# Swaps in an antibody Fv against MsrA

The target is bacterial peptide methionine sulfoxide reductase MsrA: MIRHLLPLLFVSLAACAKPDTTESTNMETKAKTELATFGAGCFWCVEAVFEGLDGVHDVQSGYMGGEVKDPTYREICSGLTGHAEVIQIQFDPETVSYETLLDWLWRSHDPTTLNRQGADTGTQYRSAIFTHSDVQQKAAEASKIAAQPAFKDPIVTEITPASTFYPAEAYHQDYYKLNPNAPYCQVVIKPKLKKLELE

The starting Fv, with VH and VL each numbered sequentially: VH: EVQLVESGGGLVQPGRSLRLSCTASGFTFSKYFMDWVRQAPGKGLEWVAEIGHKGSKYHTEYAESVKGRFTISRDDSKSIVYLQMNSLRTEDTALYYCTRIWFGKGGYSVPGGMDVWGKGTTVTVSS VL: DIQMTQSPSSVSASVGDRVTITCRASQSINSYLNWYQQKPGKAPKLLIYKASNLQSGVPSRFSGSGSGTDFTLTISSLQPEDFASYFCQQDRGETITFGGGTKVEME

The predicted pose of the binder on its target:
């Protein structure tokens, strides 16, 4: 039978370590990298804040927290998918701690406005921390309590276990870097980066 | 009644510019993505451009055939979407439709499709 | 851009016939496919959204199926008012593209 003539070499690899297919990839990121996932309004802005930090190896814009699978940007903009716009950060915890990333999160957005970030209104713009471990959960809860005195109104940031991360369309990745003269970048992102002393 | 009315079409020479307008009524214009679709005489439908609502930060997309020459914009206070067409070519000759993409509320499912169309405005580019 | 290949380009049919129109995407578009009807001198009319959902006011003789790359519009029993052109359209990608159209005409 043709199936026996093409017993995919991958079938012979079934004797290999299936459990290892999801683990460490390339050594250039070192085996010690960790993920952090934050929603803090428009992911173009959040991406720009975090992609410049030492110890951050990769920042991907995407969607998390809703029930719609593989959502399009058009769908997300409806506010009906339950997804937040998020960034997912791959970082080296020996160079930058999760607690330090949380400090940058509080400094870089208004965590007291339910389902809104400035002029950006909708559930997709909500403040959220999606945690990748119990250690992160506890760190996020403690960080939220510690950050409250900096804000007049209560912090409303959602803290919940991470779910499926859906990468946003390629146009949304590295948006500030590739589109520095776009109106949103000049009016919203650039002033924020300057205030944070990242530019 | 939900309605889209295009205007601004006409006869122009190649290399010139033209601005189309689409006036919307009967719905909350500011909650919808708006698109332009064109149809050359005897030909099929070709998507031209899209502009999102405020929640999308007025995100724009363009067909490759018009990118860099056409600009879509909107004025939510007037419920008007515009198409600025620069460096017009004979290939831009078409009936230009204004459409909306429905993003319904209350339902689970993704809203989809261009559910309302205008009657179109004709652009003819010739010497 | 995602190419949409629609076939056939035309079909001759009689009232009562079953008509099938196909649309193929150059890459997976999940179920992000819409179907439109256009009569001569008129604007297109949305028939089916998200591959299989019938738009309000569209007769039940129209149905859509498919996912991924291959999609079908079926008219189960052609009526006189169904002689028109039909277009598929994807909205999964950053850009929107239409199929080339299928003209359904009287035999």

Every structure and binding outcome here is a computed prediction, and none comes from an assay.

1. What happens when VH Gly104 goes to Glu and VL Arg92 to Ile? The glycine grazes target Leu80, while the arginine rests on target Thr72 and hydrogen-bonds to the Asp70 backbone. The pair is predicted to be deleterious, so the starting design remains the reference. No reliable pose emerges, leaving no new contacts to explain the loss or single out either swap.

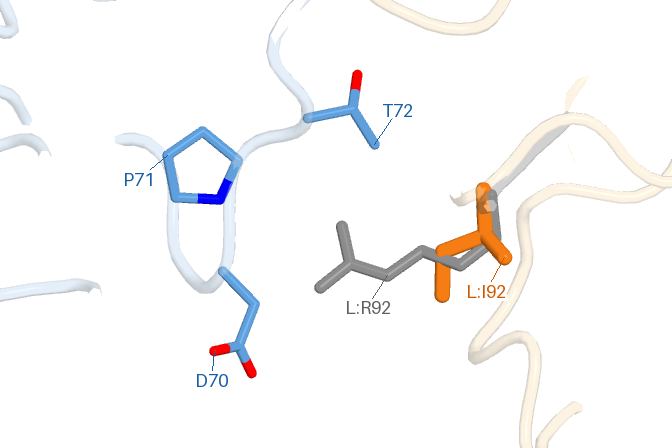
VL Arg92 to Ile, overlaid on the earlier pose, with the old side chain gray, the new one orange and target Asp70, Pro71 and Thr72 blue. In every panel, a dashed line is a polar contact in that particular model; the discussion ignores those that don't recur across predictions.

2. How does the design fare with VH Phe33 to Trp and VH Gly55 to Asn? The phenylalanine lies against target Arg74 and Cys77, and the glycine backbone hydrogen-bonds to target Tyr125. This round is a predicted gain, and both swaps enter the reference. Those contacts persist, and VH Asn55 adds a hydrogen bond to the target Thr121 backbone. That bond, the broader ring or both may be responsible.

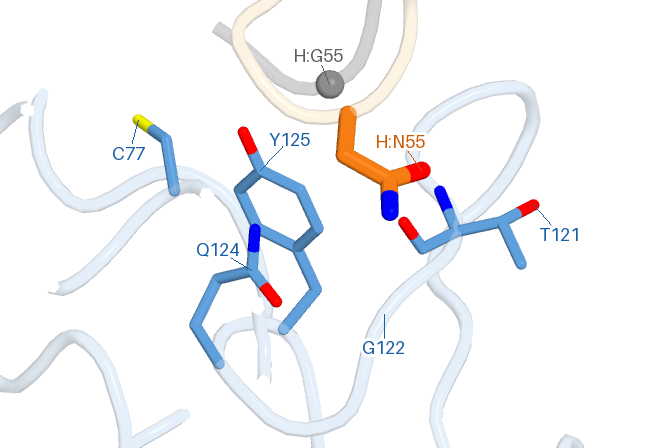
VH Gly55 to Asn, with target Thr121, Gln124 and Tyr125.

3. What follows from VH Trp33 to Glu with VL Arg92 to Leu? The tryptophan meets target Arg74 and Cys77; the arginine touches target Asp70 and Thr72 and bonds to the Asp70 backbone. A large loss is predicted, and the reference stands. The variant cannot be placed with confidence. An acid near target Arg74 may be a poor substitute for a ring, though the VL swap could also contribute.

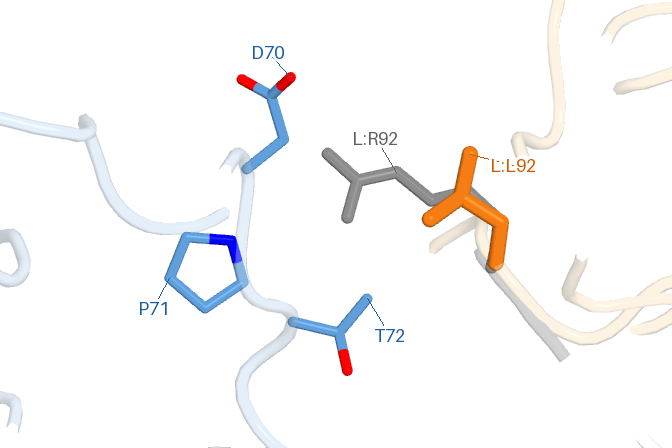
VL Arg92 to Leu, with target Asp70, Pro71 and Thr72.

4. Does VL Glu94 to Pro change the picture? The glutamate touches target Glu169, hydrogen-bonds to the Tyr171 backbone and bonds to Arg74 through its own backbone. The swap is predicted to be neutral and is not kept. Proline retains the bond to target Arg74 and leans on Tyr171. VH His59 gains a bond to that tyrosine as VL Arg92 loses one to target Asp70, so the changes may cancel.

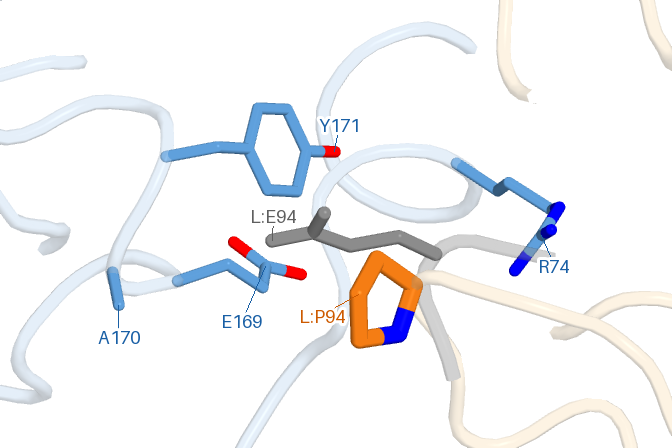
VL Glu94 to Pro, with target Arg74, Glu169 and Tyr171.

5. What is the effect of VH Asn55 to Asp? The asparagine side chain bonds to the target Thr121 backbone, and its main chain to target Tyr125. The variant is expected to be a weaker binder, so asparagine stays. Only the bond to target Tyr125 survives. A likely reason is that an amide can donate a hydrogen bond to a backbone carbonyl, whereas a carboxylate of similar shape cannot.

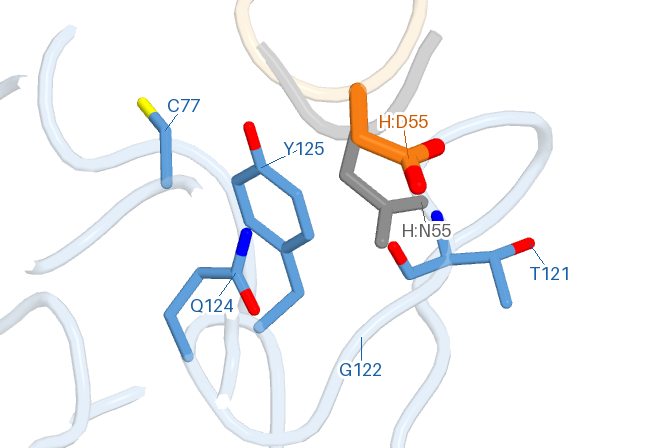
VH Asn55 to Asp, with target Thr121, Gly122 and Tyr125.

6. How does VH Lys57 to His compare? The lysine lies against target Cys42, Trp44 and Tyr184 and hydrogen-bonds to Tyr125. This swap is predicted to be beneficial and joins the reference. Histidine contacts all of those residues as well as target Asp120, its new hydrogen-bond partner, and VH Asn55 settles against target Tyr125. A flat, polar ring probably fits this aromatic pocket better than a flexible chain.

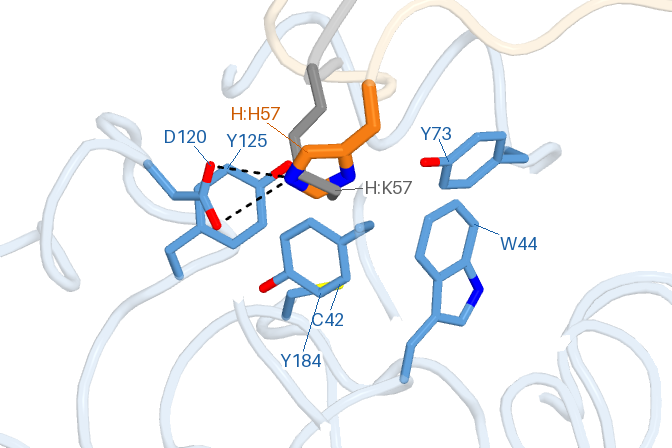
VH Lys57 to His, with target Cys42, Trp44, Asp120, Tyr125 and Tyr184.

7. What comes of VH His53 to Asn together with VH His57 to Lys? The first histidine touches target Cys77; the second occupies the aromatic pocket and bonds to target Asp120. The result is a predicted loss, and both histidines stay. VH Asn53 only brushes the cysteine, and VH Lys57 gives up the aspartate. Undoing round 6 could account for the loss, so the cost of VH Asn53 is unknown.

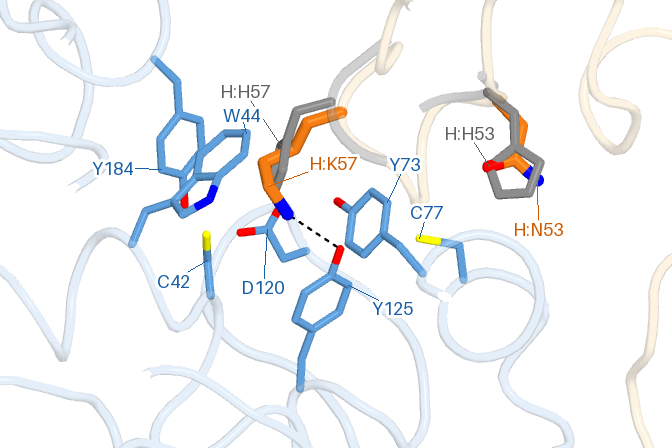
VH His57 to Lys and VH His53 to Asn, with target Trp44, Cys77, Asp120 and Tyr125.

8. Where do VH Trp33 to Phe and VH Asn55 to Gly lead? The tryptophan now touches target Tyr73, Arg74 and Cys77, and the asparagine bonds to target Thr121 and Tyr125. Together they are predicted to be deleterious, and neither is kept. The ring's contact with target Tyr73 and the bond to Thr121 disappear, apparently outweighing a new bond from VH His53 to target Cys77. This agrees with round 2 without separating the swaps.

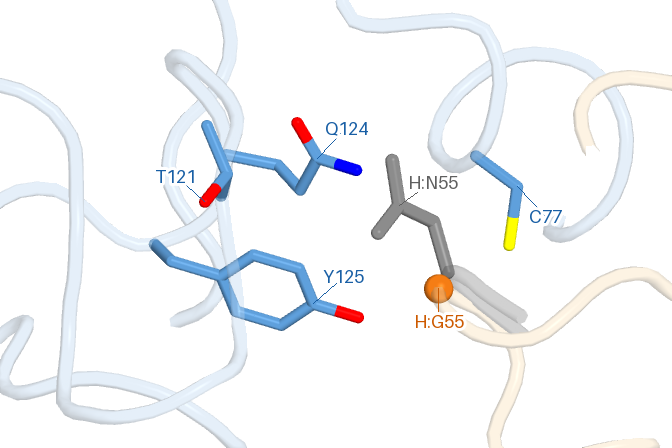
VH Asn55 to Gly, with target Thr121, Gln124 and Tyr125.

9. What does VH Trp33 to Lys do? The indole ring sits against target Tyr73, Arg74 and Cys77. The variant is expected to be a far weaker binder and is dropped. With no dependable pose, the reason must be inferred from chemistry: lysine removes a broad packing surface and would put a positive charge beside target Arg74. Glutamate here also accompanies a large loss in round 3, so the ring may matter more than charge.

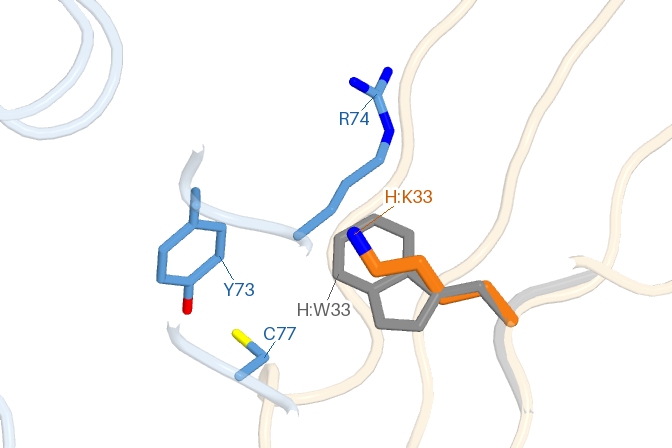
VH Trp33 to Lys, overlaid on the earlier pose, with target Tyr73, Arg74 and Cys77.

10. How do VH Val110 to Ile and VH Pro111 to Leu play out? Both original residues, in CDR-H3, touch target Glu75. A gain is predicted, and this variant becomes the reference. VH Ile110 keeps that contact and also reaches target Val68, Leu80 and Thr81, while VH Leu111 makes no lasting contact. The longer isoleucine plausibly covers a partly nonpolar patch, although removing proline may also let the loop adjust.

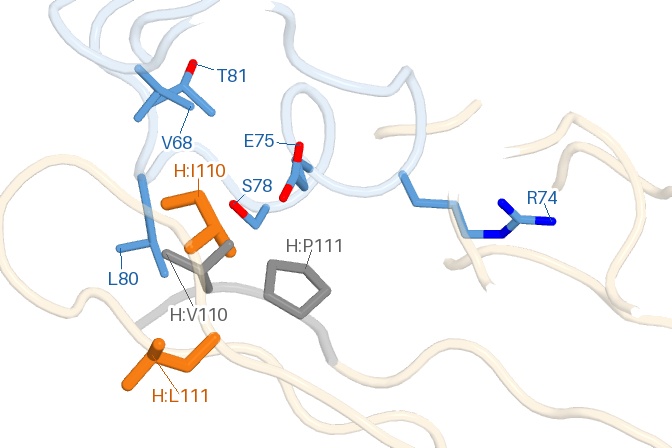
VH Val110 to Ile and VH Pro111 to Leu, with target Val68, Glu75, Leu80 and Thr81.

11. What about VH His53 to Trp with VH Lys54 to Ile? The histidine rests on target Cys77, and the lysine skims target Ala119. The pair is predicted to be strongly deleterious, leaving the reference unchanged. VH Trp53 finds no stable partner, VH Ile54 moves against target Tyr73 and Cys77, and VH Ser56 loses its hold on that tyrosine. The new hydrophobic side chains seem to rearrange CDR-H2 unfavorably.

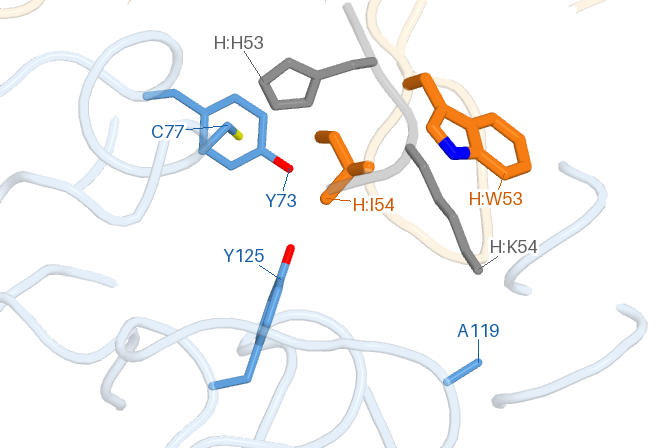
VH Lys54 to Ile and VH His53 to Trp, with target Tyr73, Cys77 and Ala119.

12. What results from VH Ser56 to Ala and VH Phe103 to Tyr? The serine touches target Tyr73 and Cys77, bonding to the former through its backbone; the phenylalanine meets target Arg74 and Ser78. This round is predicted to be neutral, and the reference holds. VH Ala56 keeps the backbone bond and the cysteine contact, and VH Tyr103 still meets the arginine. The lost packing appears minor, or is offset by a bond from VL Asp91 to target Arg74.

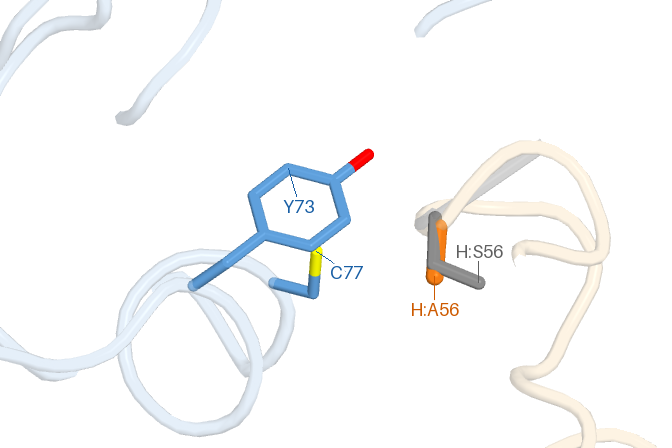
VH Ser56 to Ala, with target Tyr73 and Cys77.

13. How does the design respond to VH Ile101 to Leu? The isoleucine has no persistent contact with the target. Neither gain nor loss is predicted, and the swap is not carried forward. Leucine just reaches target Arg74, to which the VL Asp91 backbone also gains a bond. A conservative change with so little direct contact probably has little leverage.

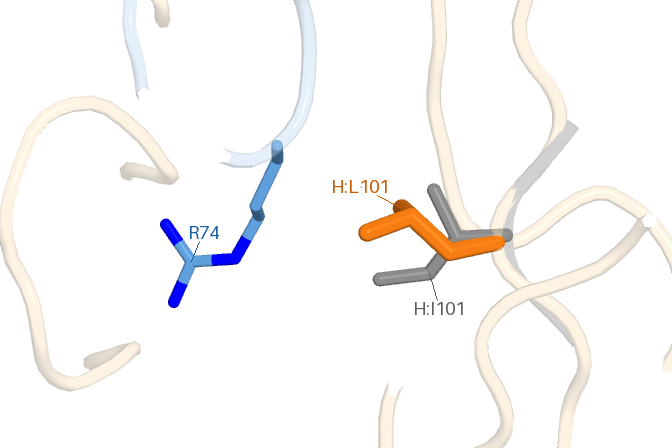
VH Ile101 to Leu, with target Arg74.

14. What happens with VH Tyr108 to Arg and VL Glu94 to Pro? The tyrosine touches target Glu67; the glutamate touches target Glu169 and bonds to Arg74 and Ala170. The variant is expected to bind about as well as the reference, which stays. VH Arg108 forms a salt bridge with target Glu67, while VL Pro94 keeps only its backbone bond to target Arg74. Since proline alone is neutral in round 4, the bridge seems to add little.

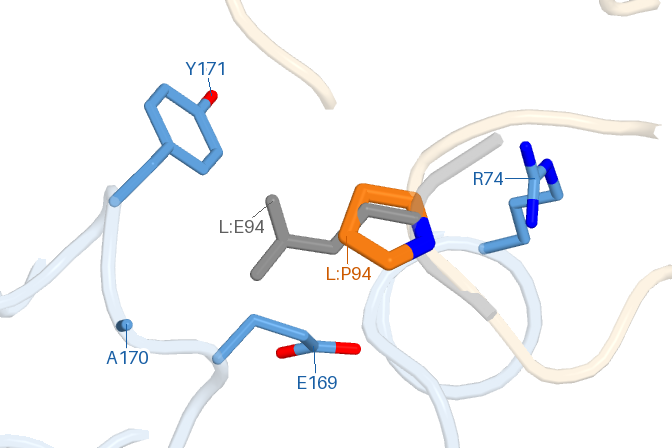
VL Glu94 to Pro, with target Arg74, Glu169 and Ala170.

15. Does VH Ile110 to Gly make a difference? The isoleucine spans target Val68, Glu75, Leu80 and Thr81. The swap brings a predicted loss and is discarded. Glycine retains only a faint touch on target Glu75, and VH Tyr108 leaves target Glu67. This suggests that side-chain bulk here matters, though glycine's flexibility could also unsettle the loop.

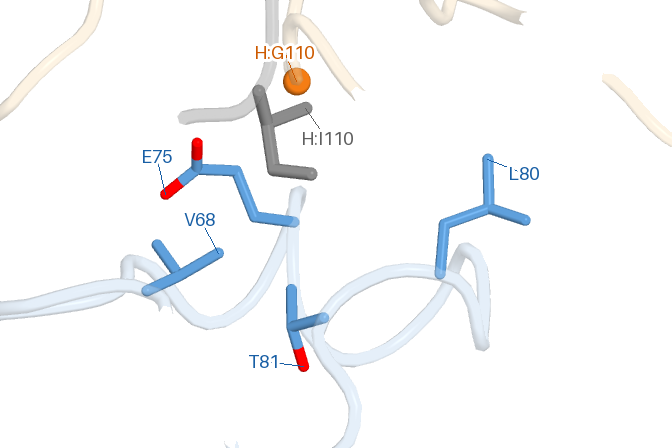
VH Ile110 to Gly, with target Val68, Glu75, Leu80 and Thr81.

16. How do VH His57 to Leu and VL Tyr32 to Glu fare? The histidine fills the aromatic pocket and bonds to target Asp120; the tyrosine lies on target Thr72 and Glu75 and bonds to the latter. A weaker binder is expected, so neither swap is adopted. VH Leu57 touches only target Asp120 and Tyr125, and VL Glu32 brings its negative charge close to target Glu75. Poorer filling and repulsion may both contribute.

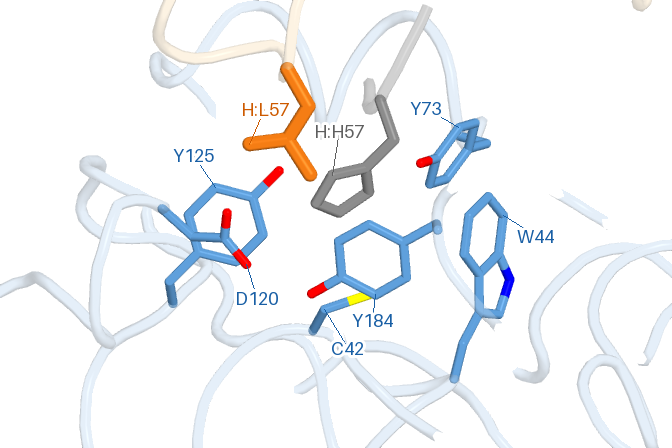
VH His57 to Leu, with target Cys42, Trp44, Asp120, Tyr125 and Tyr184.

17. What follows from VL Tyr32 to Trp with VL Asp91 to Ser? The tyrosine contacts target Thr72 and bonds to Glu75, while the aspartate lightly touches target Thr72 and Arg74. The predicted loss is large, and the reference is retained. VL Trp32 bonds to the target Asp70 backbone instead of Glu75, and the VL Ser91 backbone bonds to target Arg74. The pose shifts and VH Ser56 parts from target Tyr73, which likely outweighs the new bonds.

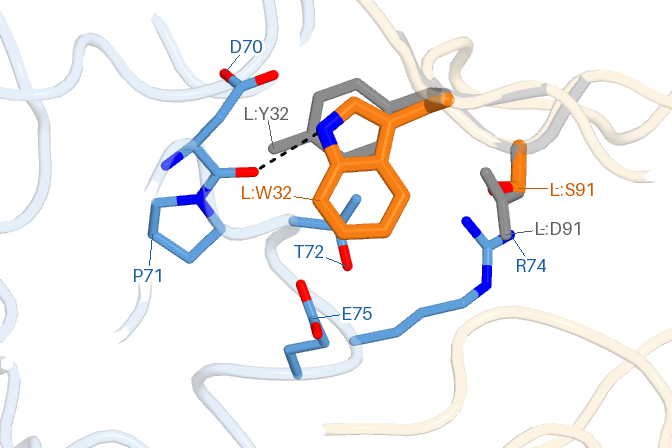
VL Tyr32 to Trp and VL Asp91 to Ser, with the old binder overlaid on the new pose beside target Asp70, Thr72, Arg74 and Glu75.

The best design is the reference from round 10, carrying VH Trp33, Asn55, His57, Ile110 and Leu111. Its interface is modelled with confidence, and it is expected to be a far stronger binder than the start.

Its sequence: VH: EVQLVESGGGLVQPGRSLRLSCTASGFTFSKYWMDWVRQAPGKGLEWVAEIGHKNSHYHTEYAESVKGRFTISRDDSKSIVYLQMNSLRTEDTALYYCTRIWFGKGGYSILGGMDVWGKGTTVTVSS VL: DIQMTQSPSSVSASVGDRVTITCRASQSINSYLNWYQQKPGKAPKLLIYKASNLQSGVPSRFSGSGSGTDFTLTISSLQPEDFASYFCQQDRGETITFGGGTKVEME

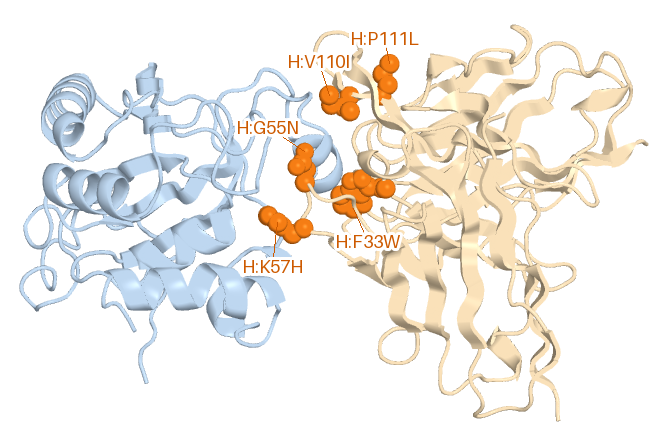
The final complex, with the target pale blue, the binder pale orange and side chains that differ from the start as orange spheres.

Against this target, the predictions favor a broad aromatic ring at VH 33 on target Tyr73, Arg74 and Cys77. They also favor an amide at VH 55 for the target Thr121 backbone, a polar ring at VH 57 for the pocket around target Trp44 and Asp120, and a branched hydrophobic side chain at VH 110 near target Val68 and Leu80. Tyrosine at VL 32 offers target Glu75 a hydrogen bond. Salt bridges from VH Glu50 to target Arg74 and from VL Lys50 to target Glu75 persist, though their worth is untested.

The predictions disfavor a charge at VH 33, aspartate at VH 55 and glycine at VH 110. On the less direct evidence of paired swaps, they also argue against bulky hydrophobic residues at VH 53 and 54, glutamate or tryptophan at VL 32, and aliphatic replacements for VL Arg92.